Client: Which surface of the target, GDP-mannose pyrophosphatase, does my 82-residue minibinder cover?

Target: MDTIRHPGAAAIVPLLEDRHVVMIRQYRHAIGEFLLEIPAGTLDKGETALECARRELVEEVGYEASKFRKIGEIVPVPGYSNERIHIFLATGLKLSRQDLNQDEVLEIELLPLSTALDMVRQREIYDAKTIAGLFLASKVLNVKG

Starting binder: GVRALMELAVRVGRRPGPAAAAEFRRLFRRLQRRLSIKDRIAIPDHYYAFFYQYRAREGRPPDAEARARLRGQAIREFMRQQ

Predicted starting complex, target first:
């Protein structure tokens, strides 16, 4: 039985005001197309999931967040790997002063969370961690007092 | 300033081809850095109105080239309403 050991990953649902979410379009060689995704990345050695989430948010979309809340965790491919993806909701966003990723320009998309959820239903979003993150965030945000 | 960058992004977004689409993405990233949060949100709202019209008309979502064109249209609409 061969399984791939993976250090784990963090994924971030970055929420701007008026319930807009910051997403990216990223080319995925295995699929041969651009997928609409939430920012995510692999944990570095010694890095906590939260530290990874903070770093990856800046690196991929150029935002800092004042607040991170862990909203879930998924095992995306248990038949292949022990990978776990820790999912955070990030709020209090502001543009980072760091100008990262100048040689590689990702397509950054801002859209209402409701629009993103509709795109999942319309099969225009089909990345697994992104679907999970969007619905987990929607559940947290729809709790009324 | 910001208006000149918006006008440039609109022009580049109309150009065909992957090089123009890549140039548009760089311009749009620069523009977003200079916009207030409210303006950064307003432009996508226009874009998604055009996106839904495009999808209804074409029977499929826009590709990278079409997305650049539609985002340029959204910038132009935003400018018209200011």
């Amino acid at each position: 039985m061969d399984t791939i050991r993976h250090p784990g990953a963090a994924a971030i649902v970055p929420l701007l005001e008026d319930r807009h979410v910051v997403m990216i379009r990223q080319y995925r060689h295995a699929i041969g197309e651009f997928l609409l995704e939430i920012p995510a990345g692999t944990l570095d050695k010694g890095e906590t999931a939260l530290e990874c989430a903070r770093r990856e948010l800046v690196e991929e979309v150029g935002y800092e967040a004042s607040k991170f809340r862990k909203i879930g965790e998924i095992v995306p491919v248990p038949g292949y790997s022990n990978e776990r993806i820790h999912i955070f909701l990030a709020t209090g966003l502001k543009l980072s002063r760091q100008d990262l990723n100048q040689d590689e320009v990702l397509e950054i998309e801002l859209l209402p969370l409701s629009t993103a959820l509709d795109m999942v239903r319309q099969r225009e979003i089909y990345d697994a961690k992104t679907i999970a993150g969007l619905f987990l965030a929607s559940k947290v945000l729809n709790v009324k007092g | 300033g910001v208006r000149a960058l918006m006008e440039l992004a609109v022009r580049v977004g109309r150009r065909p081809g992957p090089a123009a689409a890549a140039e548009f993405r760089r311009l749009f990233r620069r523009l977003q850095r200079r916009l207030s949060i409210k303006d950064r949100i307003a432009i996508p709202d226009h874009y998604y109105a055009f996106f839904y019209q495009y999808r209804a008309r074409e029977g499929r979502p826009p590709d990278a080239e079409a997305r650049a064109r539609l985002r340029g249209q959204a910038i132009r609409e935003f400018m018209r309403q200011q």

Consultant: It lies across the target's strand from E107 to L111, reaching H20, Y63 and L95 nearby, along with T115 and E124. The patch mixes hydrophobic side chains with acidic ones. All structures and effects here come from computational prediction, and none is measured. Each step is compared with the parent sequence, meaning the best design so far.

Client: What happens with R25E, R40E and I41V in the binder?

Consultant: Predicted affinity decreases sharply. In the parent, binder R25 rests against target E107, R40 hydrogen-bonds to target Y63 and lies on L95, and I41 touches target H20. The variant has no reliable docked position. A glutamate near E107 could be repelled, but the three effects can't be separated.

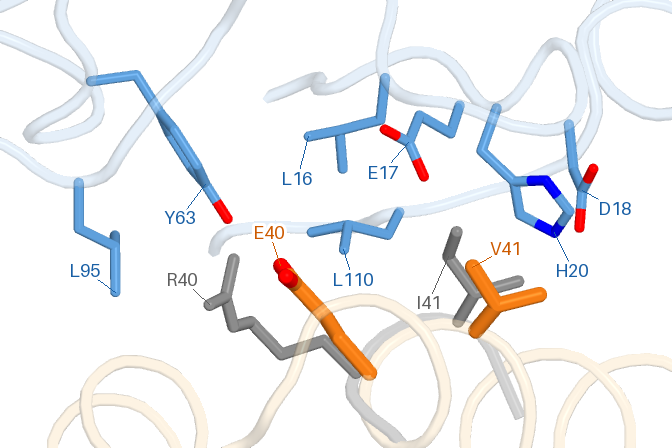
I41V and R40E, overlaid on the parent's pose, near target H20, Y63 and L95, with old side chains gray, new ones orange and target residues blue. Only one of the repeated predictions is pictured each time, with dashes for its possible hydrogen bonds; the text goes by what most predictions agree on, which may be fewer bonds.

Client: And R40M, D45N and R67I?

Consultant: This is expected to be a much weaker binder, and its placement is uncertain. Methionine cannot reproduce R40's hydrogen bond, isoleucine cannot form R67's salt bridge to target E107, and asparagine removes the charge from D45, which hydrogen-bonds to target H20. Any of these might matter.

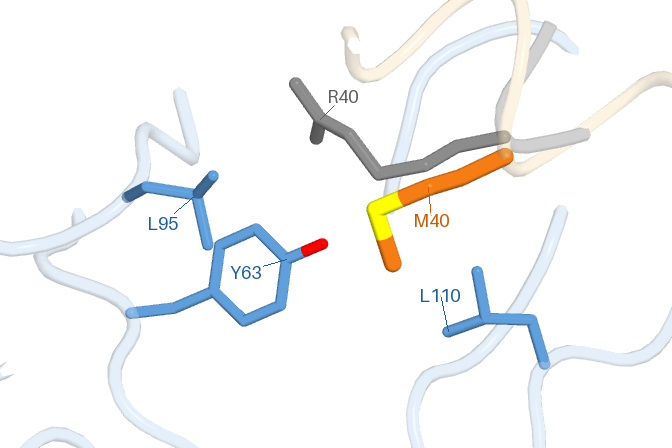
R40M beside target Y63, L95 and L110.

Client: How about R25F, R26M and D45M?

Consultant: Predicted affinity is far lower, with no dependable pose. The parent's side chains meet target E107, V105 and H20, respectively. Making all three hydrophobic may suit this partly polar surface poorly.

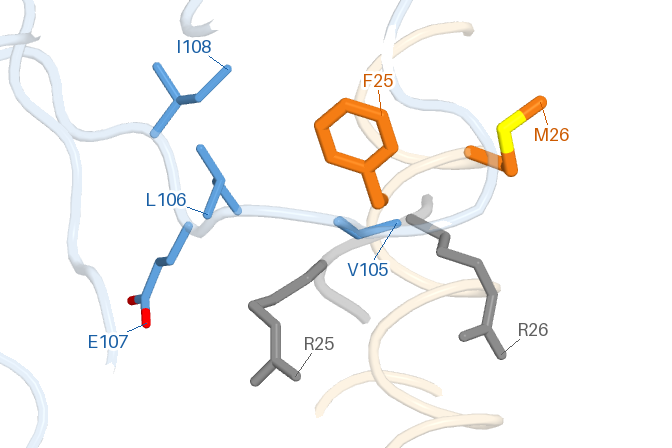
R25F and R26M, overlaid on the parent's pose, along target V105 to I108.

Client: What about R25Q, R40V and Y52E?

Consultant: They are expected to hurt badly, and the binding geometry is unresolved. Valine lacks R40's reach and hydrogen bonding, while Y52E puts an acid where tyrosine grazed target T115 and the acidic D118. Neither explanation is tested separately.

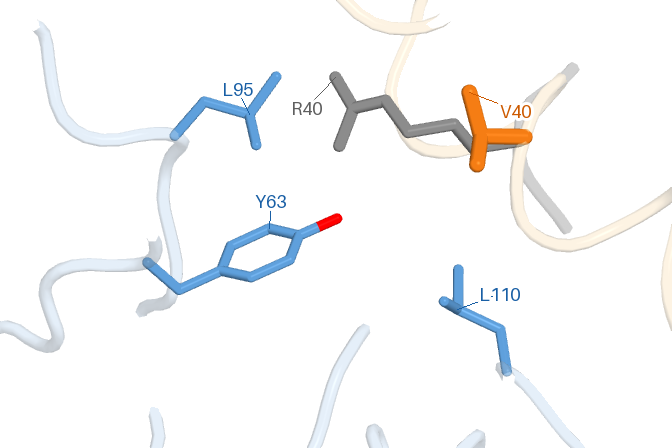
R40V, overlaid on the parent's pose, near target Y63, L95 and L110.

Client: What does R67K do alone, in helix 4?

Consultant: Predicted affinity decreases steeply, and no trustworthy complex emerges. Binder R67 pairs with target E107 and lies against target R25 despite their like charges. Lysine keeps the charge, so arginine's length or flat guanidinium group probably matters.

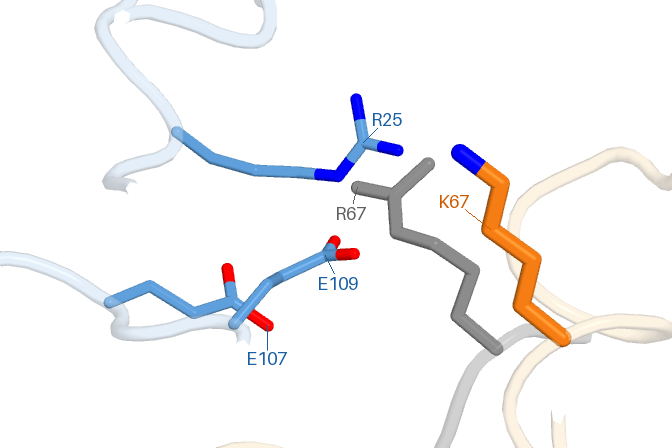
R67K near target R25, E107 and E109.

Client: And P44A, in helix 3?

Consultant: It is expected to be a much stronger binder, and becomes the parent sequence. Alanine sits on target L110 as proline did. Elsewhere, binder Q32 gains a hydrogen bond to the backbone of target I108, and binder I37 settles against target Y63 and K94. Binder R29 and R71 lose salt bridges to target D99 and E107, respectively. Removing proline plausibly lets the helix form more regularly and seat better.

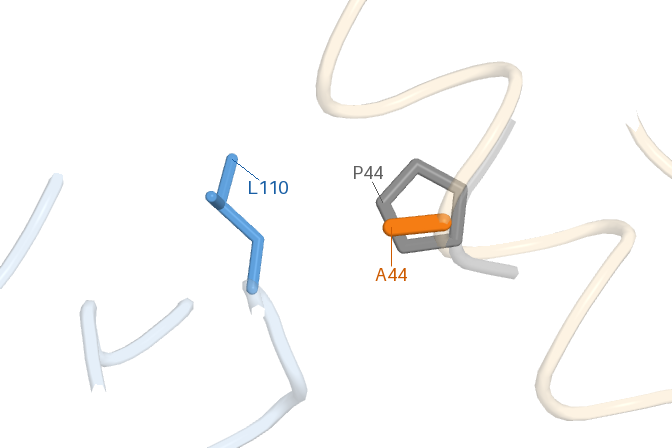
P44A against target L110.

Client: With A44 in place, what about R40K?

Consultant: Predicted affinity is lower. Lysine gives up the hydrogen bond to target Y63 and the contact with L95, leaning on L110 instead, while binder I37 loses target K94. Arginine's longer reach seems to suit this spot.

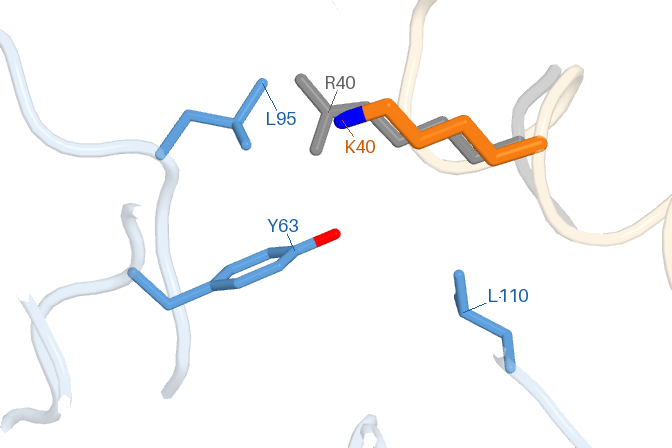
R40K among target Y63, L95 and L110.

Client: What about Y48W, also in helix 3?

Consultant: Predicted affinity is essentially unchanged, so the parent stays. Both rings cover target L111 and T115. Tryptophan also reaches M119, and trades a hydrogen bond to E109 for one to the L110 backbone. Gains and losses apparently balance.

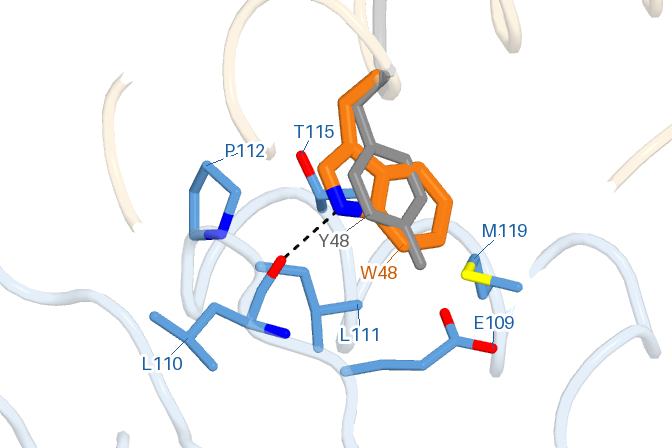
Y48W near target E109, L110, L111, T115 and M119.

Client: And Y48W together with A64E and R71K?

Consultant: Predicted affinity increases, and all three are carried forward. W48 makes the same contacts as it did alone. Binder E64 brushes target F34, whereas alanine had no lasting contact. K71 bridges target E107 and E109, although it nears the positive target R25; the parent's R71 bridged only E109. Since Y48W alone was neutral, the gain probably involves one or both helix 4 mutations.

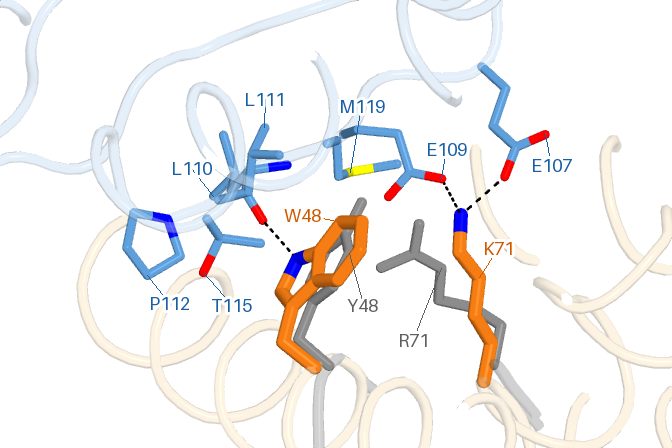
Y48W and R71K near target E107, E109, L111, T115 and M119.

Client: Next, V12A, Y47F and Q81R?

Consultant: Predicted affinity stays about level, and they aren't kept. Binder positions 12 and 81 make no lasting target contact, and residue 47 only skims target E109 with either ring. Binder W48 picks up target E109 and E64 pairs with target R25, without evident benefit.

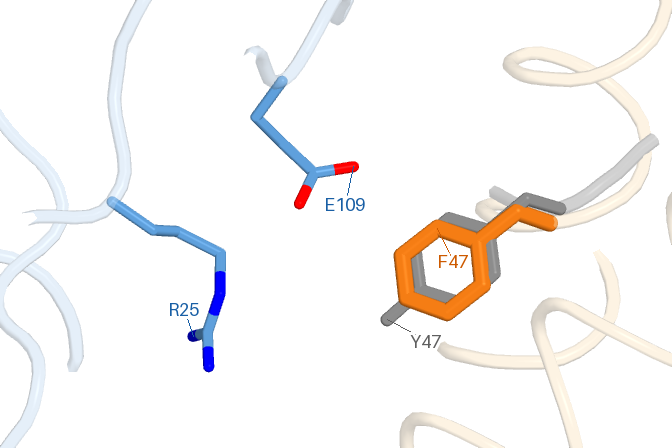
Y47F near target R25 and E109.

Client: What does R34Q do in helix 2?

Consultant: It is expected to make little difference, and the parent stands. Neither side chain engages the target steadily, so this charge appears dispensable.

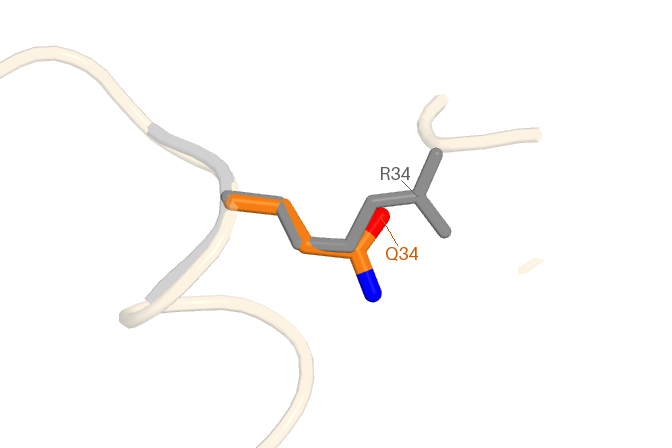
R34Q, with no target residue close enough to draw.

Client: And Y47F by itself?

Consultant: Predicted affinity holds steady, so Y47 remains. Without its hydroxyl, the ring still grazes target E109 but no longer target R25. Binder E64 gains a salt bridge to target R25, while binder K71 loses its bridge to E107 and Y52 its hydrogen bond to T115. These shifts may cancel.

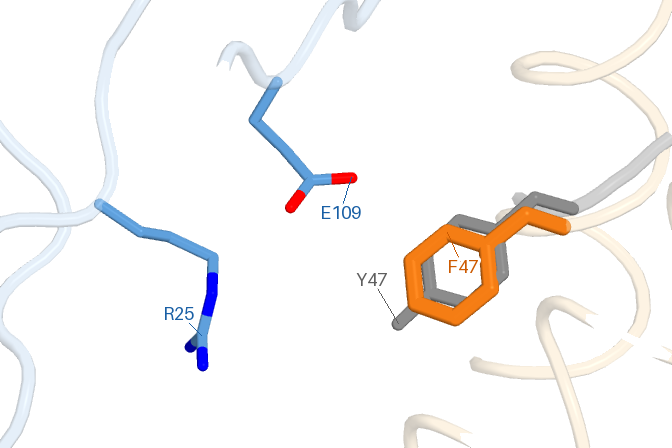
Y47F alone, beside target R25 and E109.

Client: How do R29N, W48M and Y52N fare?

Consultant: They are expected to hurt. Binder N29 gains a hydrogen bond to the backbone of target L106, which arginine only brushed. But M48 retains just target L111, losing T115, M119 and the L110 backbone bond, and N52 lets go of T115. Binder R55 also loses its salt bridge to target D118. Reduced aromatic coverage is a plausible cause, though no mutation is isolated.

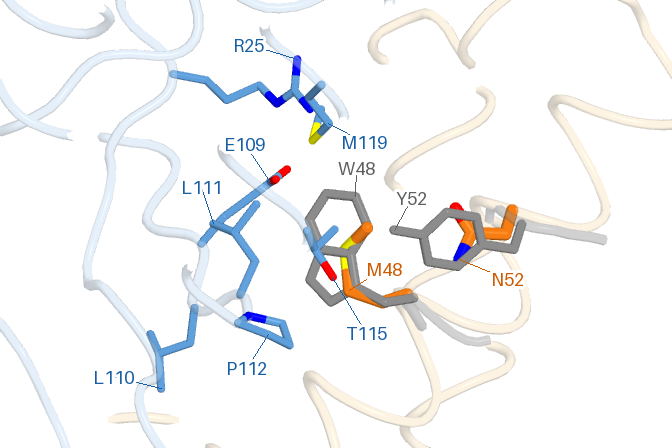
W48M and Y52N near target L110, L111, T115 and M119.

Client: What about A44R?

Consultant: Predicted affinity is much lower, and the binder has no convincing placement. A44 sits directly on target L110, where a long, charged side chain probably cannot fit.

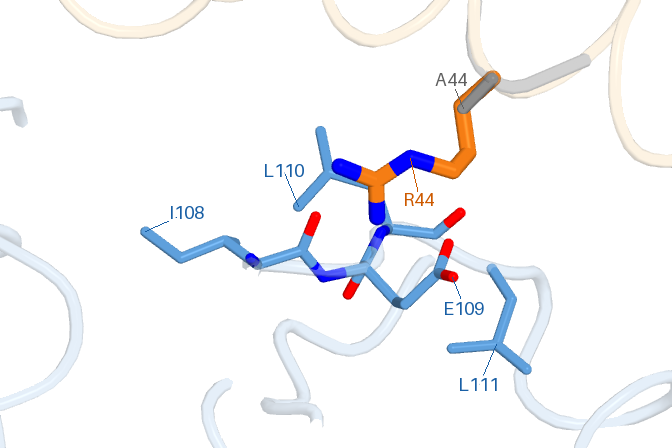
A44R, overlaid on the parent's pose, beside target I108 to L111.

Client: And Y52L?

Consultant: Predicted affinity scarcely moves, and the parent is retained. Leucine loses both the hydrogen bond and the packing against target T115, so these seem optional. That hints that the earlier triple mutation suffered more from W48M or R29N, although asparagine at 52 may behave differently from leucine.

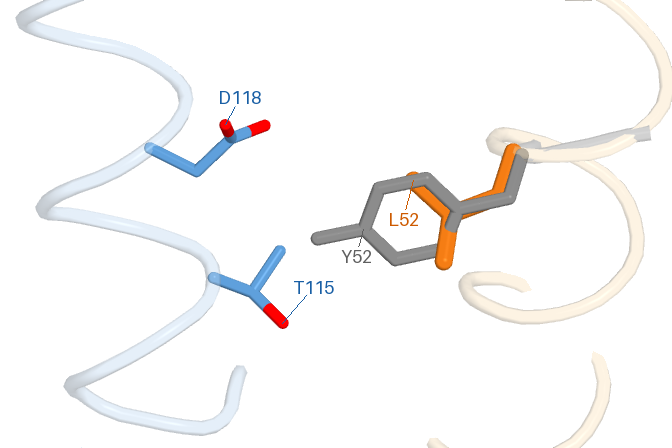
Y52L near target T115 and D118.

Client: What about K71N?

Consultant: This is expected to be a weaker binder. Lysine's salt bridges to target E107 and E109 disappear, and asparagine finds no lasting partner. This acidic pair appears to want a long, positive side chain.

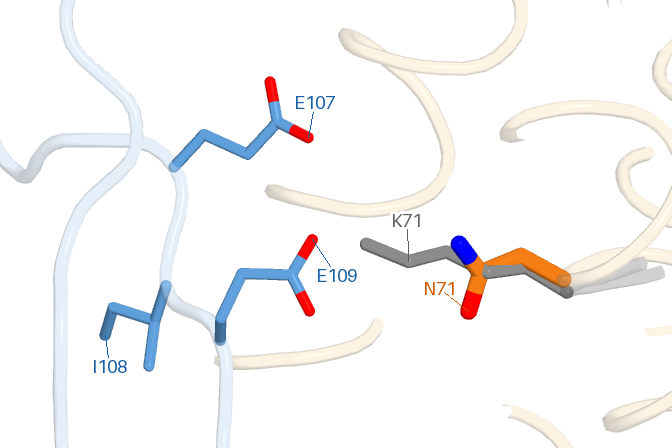
K71N near target E107, I108 and E109.

Client: Which design is best overall?

Consultant: The one carrying P44A, Y48W, A64E and R71K. Its interface is confidently modelled, and its predicted affinity is far higher than at the start.

Final binder: GVRALMELAVRVGRRPGPAAAAEFRRLFRRLQRRLSIKDRIAIADHYWAFFYQYRAREGRPPDEEARARLKGQAIREFMRQQ

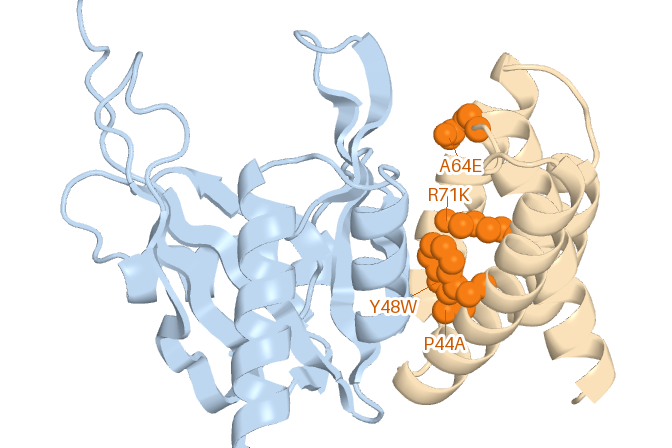
The final complex, with the target pale blue, the binder pale orange and side chains that differ from the start as orange spheres.

Client: So what does this target want from a binder?

Consultant: The predictions favor alanine at binder position 44, against target L110, over proline or bulky arginine. They favor arginine at 40, for target Y63 and L95, and at 67, for target E107; lysine is a poor substitute at both. Position 71 wants a positive charge facing target E107 and E109. At 48, tyrosine or tryptophan serves to cover target L111 and T115.

In the final model, binder I37 and I41 add hydrophobic packing, Q32 and D45 hydrogen bonds, and R55 salt bridges, though none is tested alone. Binder positions 34, 47 and 52 tolerate the single mutations tried. Avoid crowding target L110, shortening binder R40 or R67, or removing the charge at 71.